Scientist: The target is a gamma-glutamylcyclotransferase family protein from Bradyrhizobium, and the sequence may be one domain of it. The binder is a helical miniprotein of 93 residues.
Target sequence: MRSMMHRVFVYGTLKSGLFNHRLLGGCEFFGGAVTVPTYKMIETGFPVILPDPEGKPLAGEIYTVDDETLARLDQLEREGSSYDRELIDVTLALAAGERLPTKAFIYVGREDRFGKAFARGPLYETVNERGELDWKVGA
Starting binder: GYLELLDKLKEEAEKMNPFVQRDLDTLIDFGRVYRGPDGTLEEDDLEELLGDIDEIFRDHDRAINPNVRRYLRELRRFLERELRRERRRNRRR

The two are predicted to dock like this:
């Protein structure tokens, strides 16, 4: 049986400790990472991102998922309707400060779905100490 | 009112399975964001929100609880009235 394994970068509710993380149950945590592309973000109950050359990279987590899990994530994100799954460059943070370039899938909001929401704002602008967007659920 | 109904839906959404919750949260978020500062919703936004409600009934009919079903029906009725008003307004231009 051939099952493809995929790296998925998560920046929102799928992150460890957050409420959709259970959909990644049994999946291997590959590591913490930062995106090479830059984005703007809004928060409306869950984070949404759009590409933005004047934006910021995202801090997040990479998990290794099989085909069945990837299909479930596509369903959760309404891939092709609300979000598009895209393969992007990321920088994986390894132990002892080592960094490794790799690729991972990310779910990016569709402009035709979220453009009005971004135009209205306000943008989510909370960054970590490295200046990376780092979505945190409020209290 | 409209925002109160969205708030009630939000409370119920937190009790649902992840797929139902995601679709409800999307509807709620758009419902809050599309509403202009004067409380109006534009015609294409109303059509989109009604489509989201229809999608939830189509995909999750057996998974939503009675409160969610009732609130979605109330929201749909409100949005249908607003769509008729907005269509009349746009015809008069």
């Amino acid at each position: 049986m051939r099952s493809m394994m995929h790296r998925v970068f998560v920046y929102g509710t799928l992150k460890s400790g957050l409420f959709n993380h259970r959909l990644l149950g049994g999946c291997e945590f590959f590591g913490g990472a930062v995106t090479v592309p830059t984005y703007k973000m809004i928060e409306t109950g869950f984070p949404v991102i759009l590409p933005d050359p004047e934006g910021k990279p995202l801090a997040g987590e990479i998990y290794t998922v099989d085909d069945e899990t990837l299909a479930r994530l596509d369903q959760l994100e309404r891939e092709g309707s609300s979000y598009d799954r895209e393969l992007i460059d990321v920088t994986l943070a390894l132990a002892a400060g080592e960094r490794l370039p790799t690729k991972a899938f990310i779910y990016v909001g569709r402009e035709d779905r979220f453009g009005k929401a971004f135009a209205r704002g306000p943008l989510y602008e909370t960054v970590n100490e490295r200046g990376e967007l780092d979505w945190k659920v409020g209290a | 009112g409209y925002l109160e109904l969205l708030d009630k839906l939000k409370e119920e959404a937190e009790k649902m399975n992840p797929f139902v919750q995601r679709d409800l949260d999307t509807l709620i978020d758009f419902g809050r964001v599309y509403r202009g500062p004067d409380g109006t919703l534009e015609e294409d936004d109303l059509e989109e929100l009604l489509g989201d409600i229809d999608e939830i009934f189509r995909d999750h009919d057996r998974a939503i609880n009675p409160n969610v079903r009732r609130y979605l029906r109330e929201l749909r009725r409100f949005l249908e009235r607003e769509l008729r008003r907005e269509r009349r307004r746009n015809r008069r231009r």
What does the site on the target look like?

Colleague: It has two characters. One is greasy, with Leu23, Ile42, Phe46, Leu76, Phe114 and Ala117 of the target. The other is strongly basic, with Arg78, Arg113, Lys116 and Arg120. Target Glu77 is an acidic exception. Poses and rankings here are all computed; nobody has measured binding.

Scientist: And how does the starting binder meet that surface?

Colleague: Mostly through its second and third helices. On helix 2, binder Phe19 rests on target Leu23, Gln75 and Leu76, Arg22 pairs with target Glu77, and Phe30 covers target Arg113 and Phe114. On helix 3, binder Asp44, Asp45, Glu48, Asp52, Glu55 and Asp59 form salt bridges with the basic residues. This is the first incumbent.

Scientist: Start with Phe19 on helix 2. What does leucine in place of Phe19 do?

Colleague: It is a predicted loss, so the incumbent stays. The model no longer places this candidate dependably, so its new contacts can't be read. What is at stake is the contact with target Leu23, Gln75 and Leu76. Leucine is also greasy, but it is smaller and has no aromatic ring, which may be why it falls short.

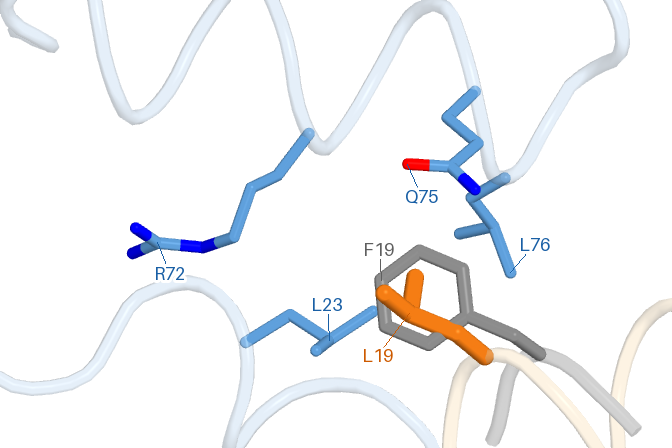
Leucine (orange) in place of Phe19 (gray) on the binder, with target Leu23, Arg72, Gln75 and Leu76 in blue. The close-ups each come from a single predicted structure, whose polar contacts are dashed; the text follows the consensus of the predictions, so the two can differ.

Scientist: Same position, but polar: asparagine in place of Phe19?

Colleague: This candidate also ranks lower than the incumbent, which is kept. Again the pose is too uncertain to show what the new residue touches. Asparagine is small and polar, so it is probably a poor substitute for an aromatic ring beside target leucines.

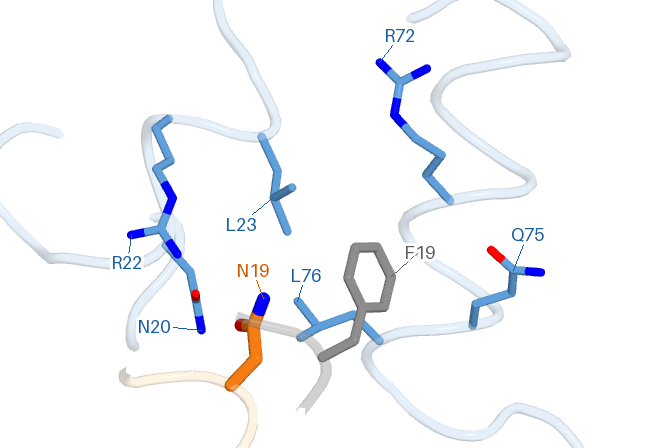
Asparagine in place of Phe19 on the binder, near target Leu23, Gln75 and Leu76.

Scientist: The next candidate has two mutations: tyrosine in place of Asp29 on helix 2, and glutamine in place of Glu55 on helix 3.

Colleague: The modelled interface improves greatly, and both mutations carry forward. Asp29 had a hydrogen bond and contact with target Thr44; Tyr29 reaches across target Ile42, Thr44 and Ala117. Residue 55 still touches target Arg78 but gives up its salt bridge. The wider, partly greasy contact of the tyrosine plausibly helps, though the pair was not split, so neither mutation can claim the gain.

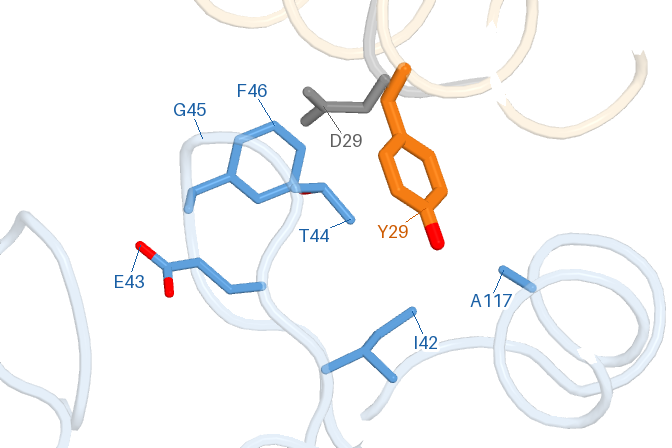
Tyrosine in place of Asp29 on the binder, near target Ile42, Thr44, Phe46 and Ala117.

Scientist: Now alanine in place of Arg22 and tyrosine in place of Phe30, both on helix 2.

Colleague: That candidate is predicted to bind far more weakly, and the incumbent holds. Arg22 had been lying against target Phe46 and Leu76 and pairing with Glu77; Ala22 keeps only a slight touch on Leu76. Tyr30 stays on target Arg113 and Phe114 and adds hydrogen bonds to Arg113. Those additions evidently don't rescue the pair. Losing the charge and reach of the arginine is a likely cost, but the two effects can't be separated.

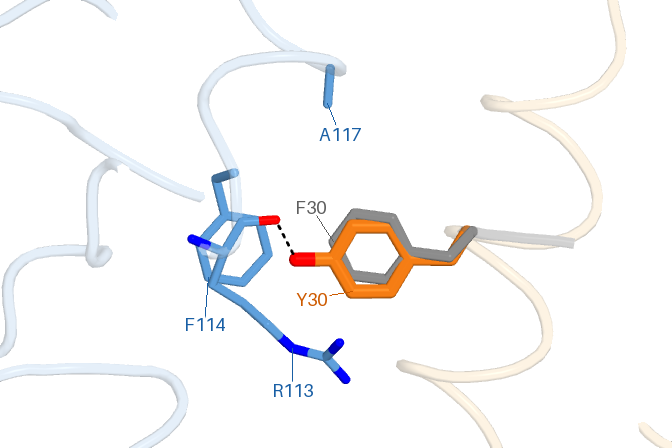
Tyrosine in place of Phe30 on the binder, near target Arg113, Phe114 and Ala117.

Scientist: What about a triple on helix 2: leucine in place of Gln21, glutamate in place of Asp23, and glutamate in place of Asp25?

Colleague: A large predicted loss, with nothing carried forward. On paper little changes: residue 21 still touches target Phe19, Glu23 keeps the salt bridge with target Arg78, and Glu25 remains against target Phe46. Binder Glu48 loses some contact with target Arg113. The contacts don't account for so big a drop.

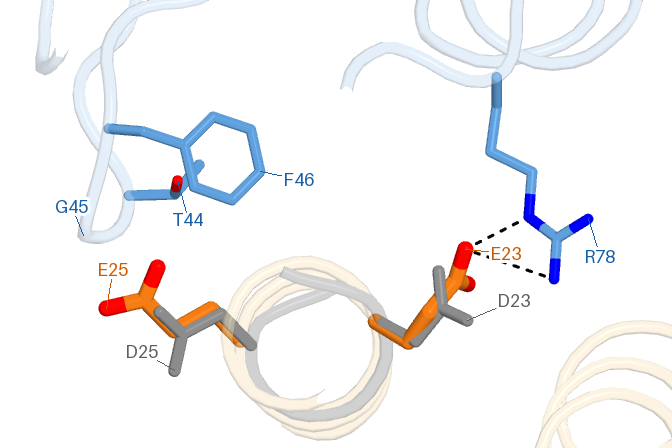
Glutamates in place of Asp23 and Asp25 on the binder, near target Thr44, Phe46 and Arg78.

Scientist: Back to position 30, this time alone: tryptophan in place of Phe30.

Colleague: It ranks far lower, so phenylalanine stays. Trp30 still covers target Arg113 and Phe114 and even adds Ala117. Elsewhere, though, the backbone of binder Arg35 loses its hydrogen bond to target Arg120, and Glu48 loses contact with Arg113. The extra bulk may disturb the surrounding fit.

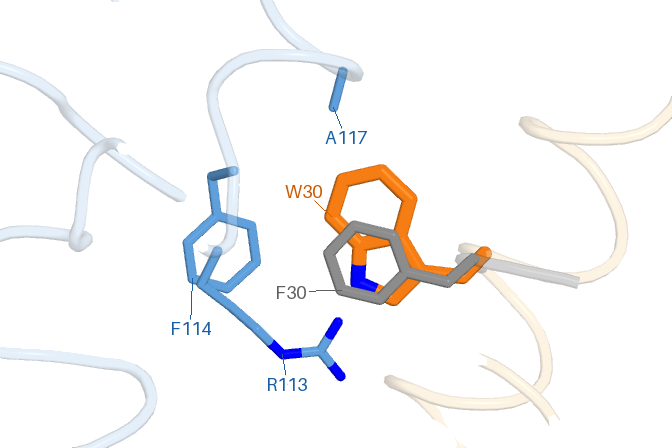
Tryptophan in place of Phe30 on the binder, near target Arg113, Phe114 and Ala117.

Scientist: And going smaller there, with leucine in place of Phe30?

Colleague: The candidate is predicted to bind far more tightly and becomes the incumbent. Since this is a single mutation, the gain belongs to it. Leu30 touches target Arg113 but gives up Phe114, which binder Thr26 now meets. The contact list alone would not predict a gain; perhaps a compact greasy side chain simply fits here better than a large ring.

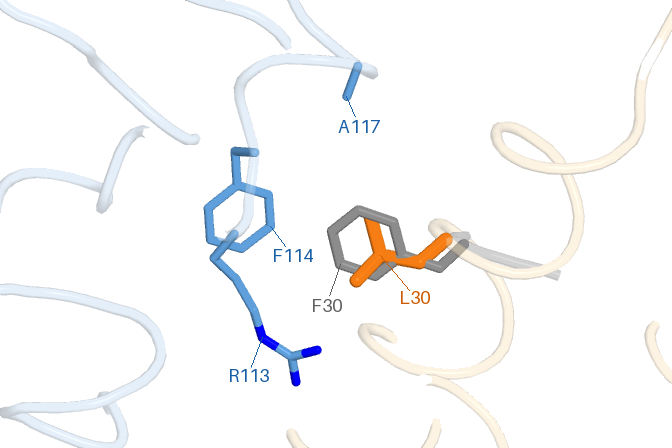
Leucine in place of Phe30 on the binder, near target Arg113, Phe114 and Ala117.

Scientist: With Leu30 in place, try glutamine for Arg22 on helix 2 and tyrosine in place of Asp45 on helix 3.

Colleague: The modelled interface deteriorates, and neither is kept. In the incumbent, Arg22 also has a hydrogen bond to target Thr13. Gln22 holds on to Leu76 and hydrogen-bonds to Glu77, but loses Thr13, Phe46 and the salt bridge. Tyr45 still lies against target Lys116 without the charge pairing. Both mutations remove a charge that matched the target, a plausible shared cause.

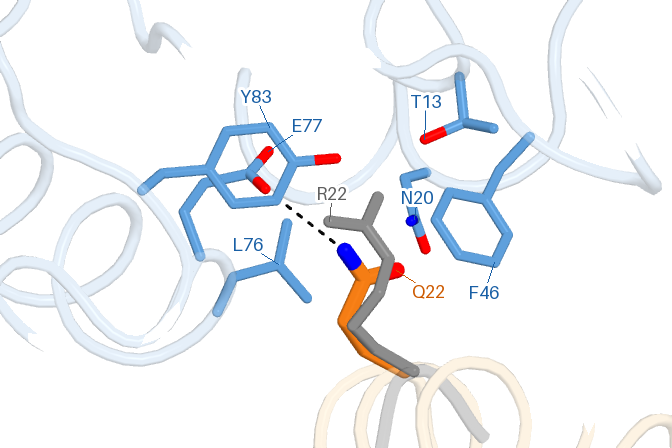
Glutamine in place of Arg22 on the binder, near target Thr13, Phe46, Leu76 and Glu77.

Scientist: Consider the loop after helix 2: isoleucine in place of Gly36.

Colleague: There is essentially no change in rank, and the incumbent is retained. Gly36 has no lasting contact with the target, whereas Ile36 rests on target Arg120. Binder Glu48 gains a salt bridge with target Lys116, while the backbone of Val33 loses its hydrogen bond to Arg120. These shifts may roughly cancel.

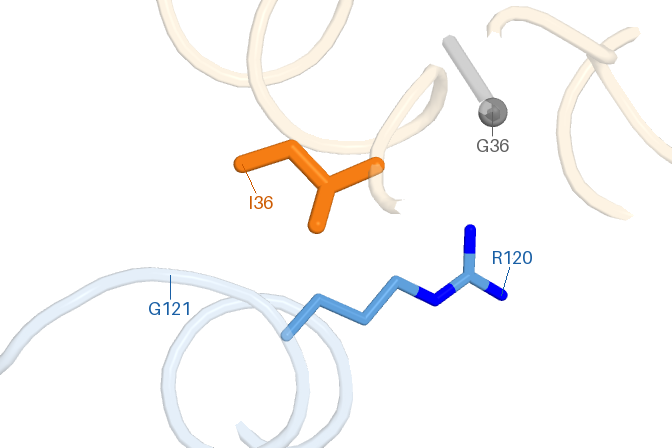
Isoleucine in place of Gly36 on the binder, near target Arg120 and Gly121, with the old binder laid onto the new pose.

Scientist: Next, three at once: valine in place of Arg22, isoleucine in place of Arg32, and alanine in place of Asp59.

Colleague: A severe predicted loss; all three are dropped. Val22 still covers target Phe46 and Leu76 but has no partner in Thr13 or Glu77. Residue 32 makes no lasting contact either way. Ala59 merely grazes target Arg78, where Asp59 had a salt bridge. Two charge pairings vanish together, which probably hurts, but the shares are unknown.

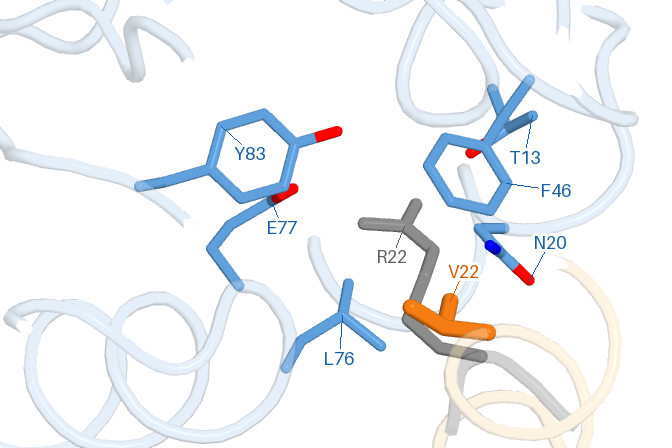
Valine in place of Arg22 on the binder, near target Thr13, Phe46, Leu76 and Glu77.

Scientist: What of valine in place of Leu46, on helix 3?

Colleague: It comes out level with the incumbent, which stays. Neither side chain reaches the target, so the absence of a clear effect is unsurprising.

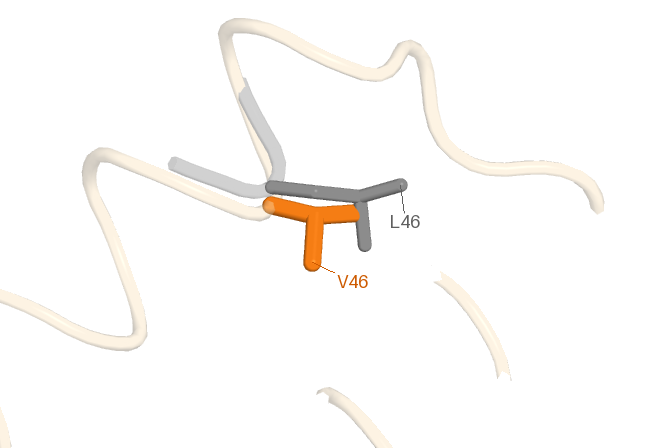
Valine in place of Leu46 on the binder, with no target residue close enough to be drawn.

Scientist: Then a greasy pair on helix 2: isoleucine in place of Gln21 and leucine in place of Arg22.

Colleague: This ranks far below the incumbent, so Gln21 and Arg22 remain. Ile21 touches target Phe19 just as Gln21 did. Leu22 rests on target Leu76 and Glu77 but loses Phe46, the hydrogen bond to Thr13 and the salt bridge. Binder Phe19 also loses target Leu23. An uncharged side chain beside Glu77 seems a poor exchange, though the pair was tested only together.

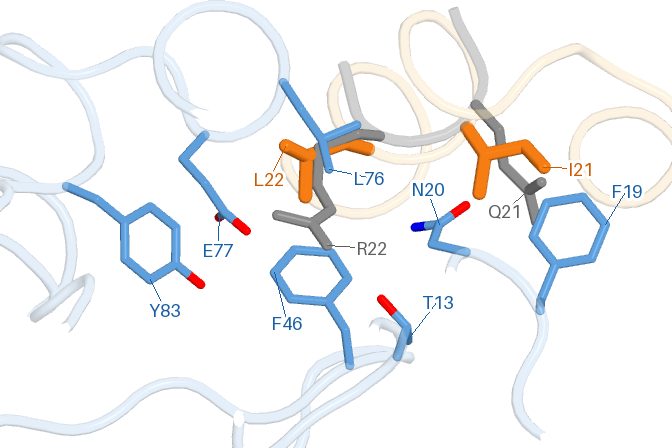
Isoleucine in place of Gln21 and leucine in place of Arg22 on the binder, near target Phe19, Phe46, Leu76 and Glu77.

Scientist: Another triple: tyrosine in place of Lys10 on helix 1, with threonine in place of Ile28 and aspartate in place of Arg32 on helix 2.

Colleague: A clear predicted gain, and all three join the incumbent. Only Asp32 makes a new contact of its own, a salt bridge with target Arg120, where Arg32 had none. Residues 10 and 28 don't touch the target before or after. Opposite charges meeting at position 32 is the natural inference, but the mutations were never separated.

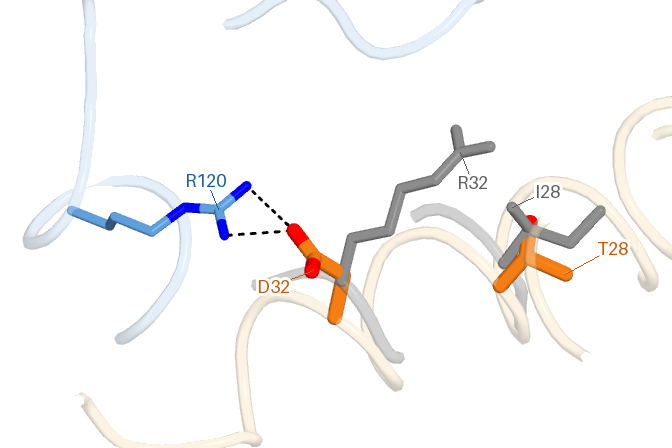
Threonine in place of Ile28 and aspartate in place of Arg32 on the binder, near target Arg120.

Scientist: On that background, glycine in place of Asp23, leucine in place of Val33, and tryptophan in place of Gln55?

Colleague: It is predicted to bind far more weakly, and none is adopted. Gly23 abandons the salt bridge with target Arg78. Leu33 keeps target Lys116, Ala117 and Arg120, and its backbone gains a hydrogen bond to Arg120. Trp55 still lies on Arg78. Meanwhile binder Asp32 loses its salt bridge with Arg120. Fewer acids paired with arginines could explain part of the drop, without singling out one mutation.

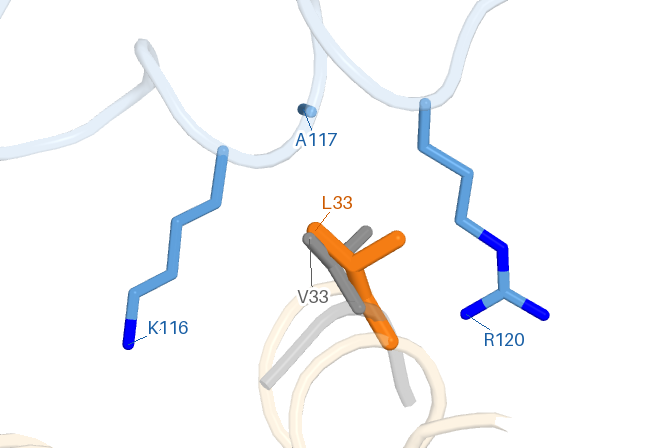
Leucine in place of Val33 on the binder, near target Lys116, Ala117 and Arg120.

Scientist: What if two earlier residues return, with phenylalanine in place of Leu30 and glutamate in place of Gln55, plus isoleucine in place of Leu5 on helix 1?

Colleague: The modelled interface deteriorates sharply, so the incumbent stands. Phe30 covers the same target Arg113 and Phe114 as Leu30, and Glu55 regains its salt bridge with Arg78. Residue 5 is away from the target. Losses appear elsewhere: Arg22 to Thr13, Tyr29 to Ile42, Val33 to Lys116. The larger ring at position 30 may again fit less well, but three changes came together.

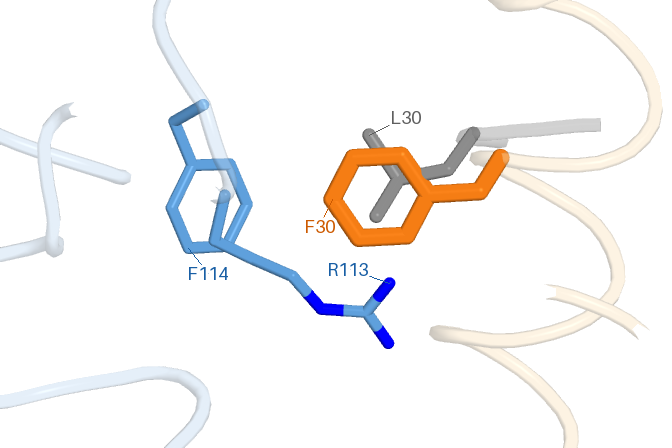
Phenylalanine in place of Leu30 on the binder, near target Arg113 and Phe114.

Scientist: Now tyrosine in place of Phe19 and lysine in place of Leu30.

Colleague: Another large predicted loss; both are rejected. Tyr19 keeps target Gln75 and Leu76 but drops Leu23. Lys30 sits close to target Arg113, positive beside positive, and that repulsion is a likely contributor. New salt bridges from binder Asp45 to Arg120 and Glu48 to Lys116 don't make up for it.

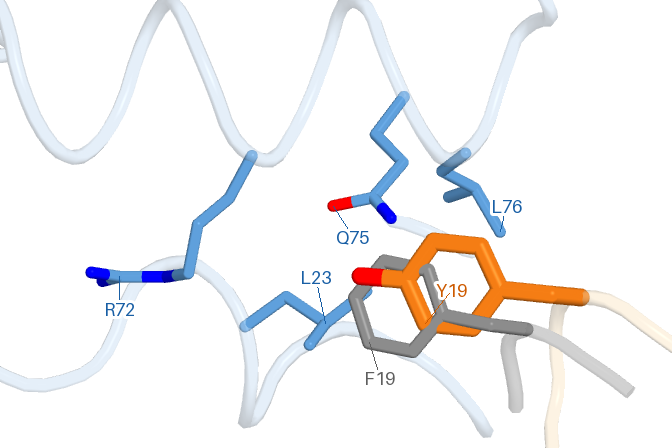
Tyrosine in place of Phe19 on the binder, near target Leu23, Gln75 and Leu76.

Scientist: A milder-looking pair: phenylalanine in place of Tyr10 and glutamate in place of Asp52.

Colleague: Even so, it ranks far lower, and neither is kept. Residue 10 still makes no target contact, and Glu52 preserves the salt bridge with target Arg113. The visible losses are indirect: Arg22 to Thr13, Asp32 to Arg120, Val33 to Lys116. Nothing at the mutated positions explains them.

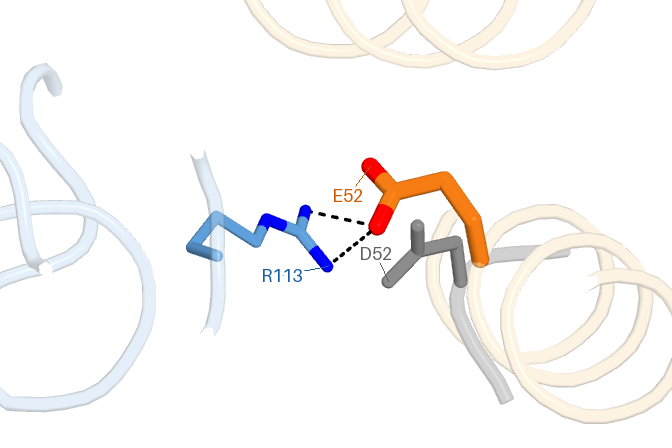
Glutamate in place of Asp52 on the binder, near target Arg113.

Scientist: And threonine in place of Phe19, glutamate in place of Thr26, and tyrosine in place of Asp45?

Colleague: A large predicted loss once more, leaving the incumbent unchanged. Thr19 only skims target Leu76. Glu26 looks productive, with a salt bridge to target Arg113 and a hydrogen bond to Ser82, yet it doesn't offset the rest. Tyr45 touches Lys116 without the salt bridge, and binder Glu42 loses its own bridge to Lys116. Giving up the greasy ring at position 19 is a plausible part of the cost.

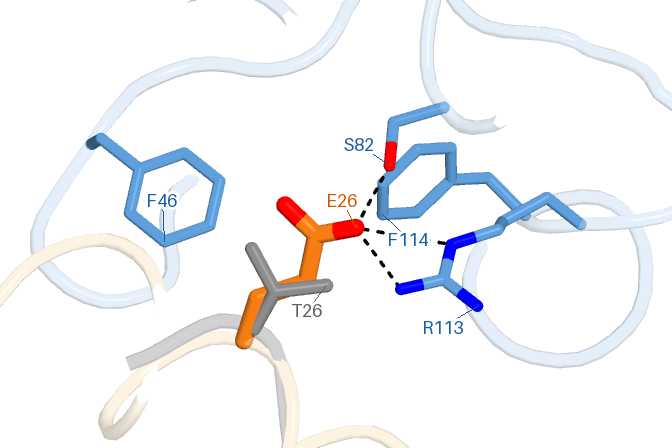
Glutamate in place of Thr26 on the binder, near target Phe46, Ser82, Arg113 and Phe114.

Scientist: So which design stands as the overall best?

Colleague: The incumbent from the Lys10, Ile28 and Arg32 candidate. It carries Tyr10, Thr28, Tyr29, Leu30, Asp32 and Gln55, and it ranks far above the starting binder, with a confidently predicted interface.
Final binder: GYLELLDKLYEEAEKMNPFVQRDLDTLTYLGDVYRGPDGTLEEDDLEELLGDIDQIFRDHDRAINPNVRRYLRELRRFLERELRRERRRNRRR

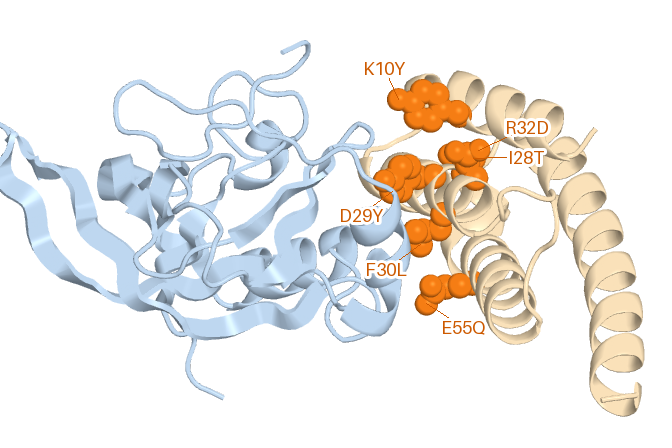
The whole final complex, target in pale blue and binder in pale orange, with side chains that differ from the start as orange spheres.

Scientist: What, then, does this target want from a binder?

Colleague: The predictions favor a greasy strip on helix 2 flanked by well-placed charges. Position 19 wants phenylalanine against target Leu23, Gln75 and Leu76: leucine and asparagine each fail alone, while tyrosine and threonine fail in combinations. Position 30 wants compact, greasy leucine. Tryptophan loses on its own, and tyrosine, lysine and a return to phenylalanine all sit in losing combinations. Tyr29 appears useful across Ile42, Thr44 and Ala117, though it arrived together with Gln55.

Scientist: And the charges?

Colleague: Arg22 should probably stay, since it serves Thr13, Phe46, Leu76 and Glu77 together; alanine, glutamine, valine and leucine all lose there, but always alongside another mutation. Facing the target's arginines and Lys116, the predictions favor acids: Asp23, Asp32, Glu42, Asp45, Glu48, Asp52 and Asp59. The evidence is indirect, because no acid was tested alone, and Gln55 shows that not every salt bridge is needed. Even swapping aspartate for glutamate at 23, 25 or 52 appears only in losing combinations, so caution is sensible. Avoid positive charge near Arg113, bulky rings at position 30, and small or polar replacements for Phe19. Positions 36 and 46 look tolerant of the single changes tried.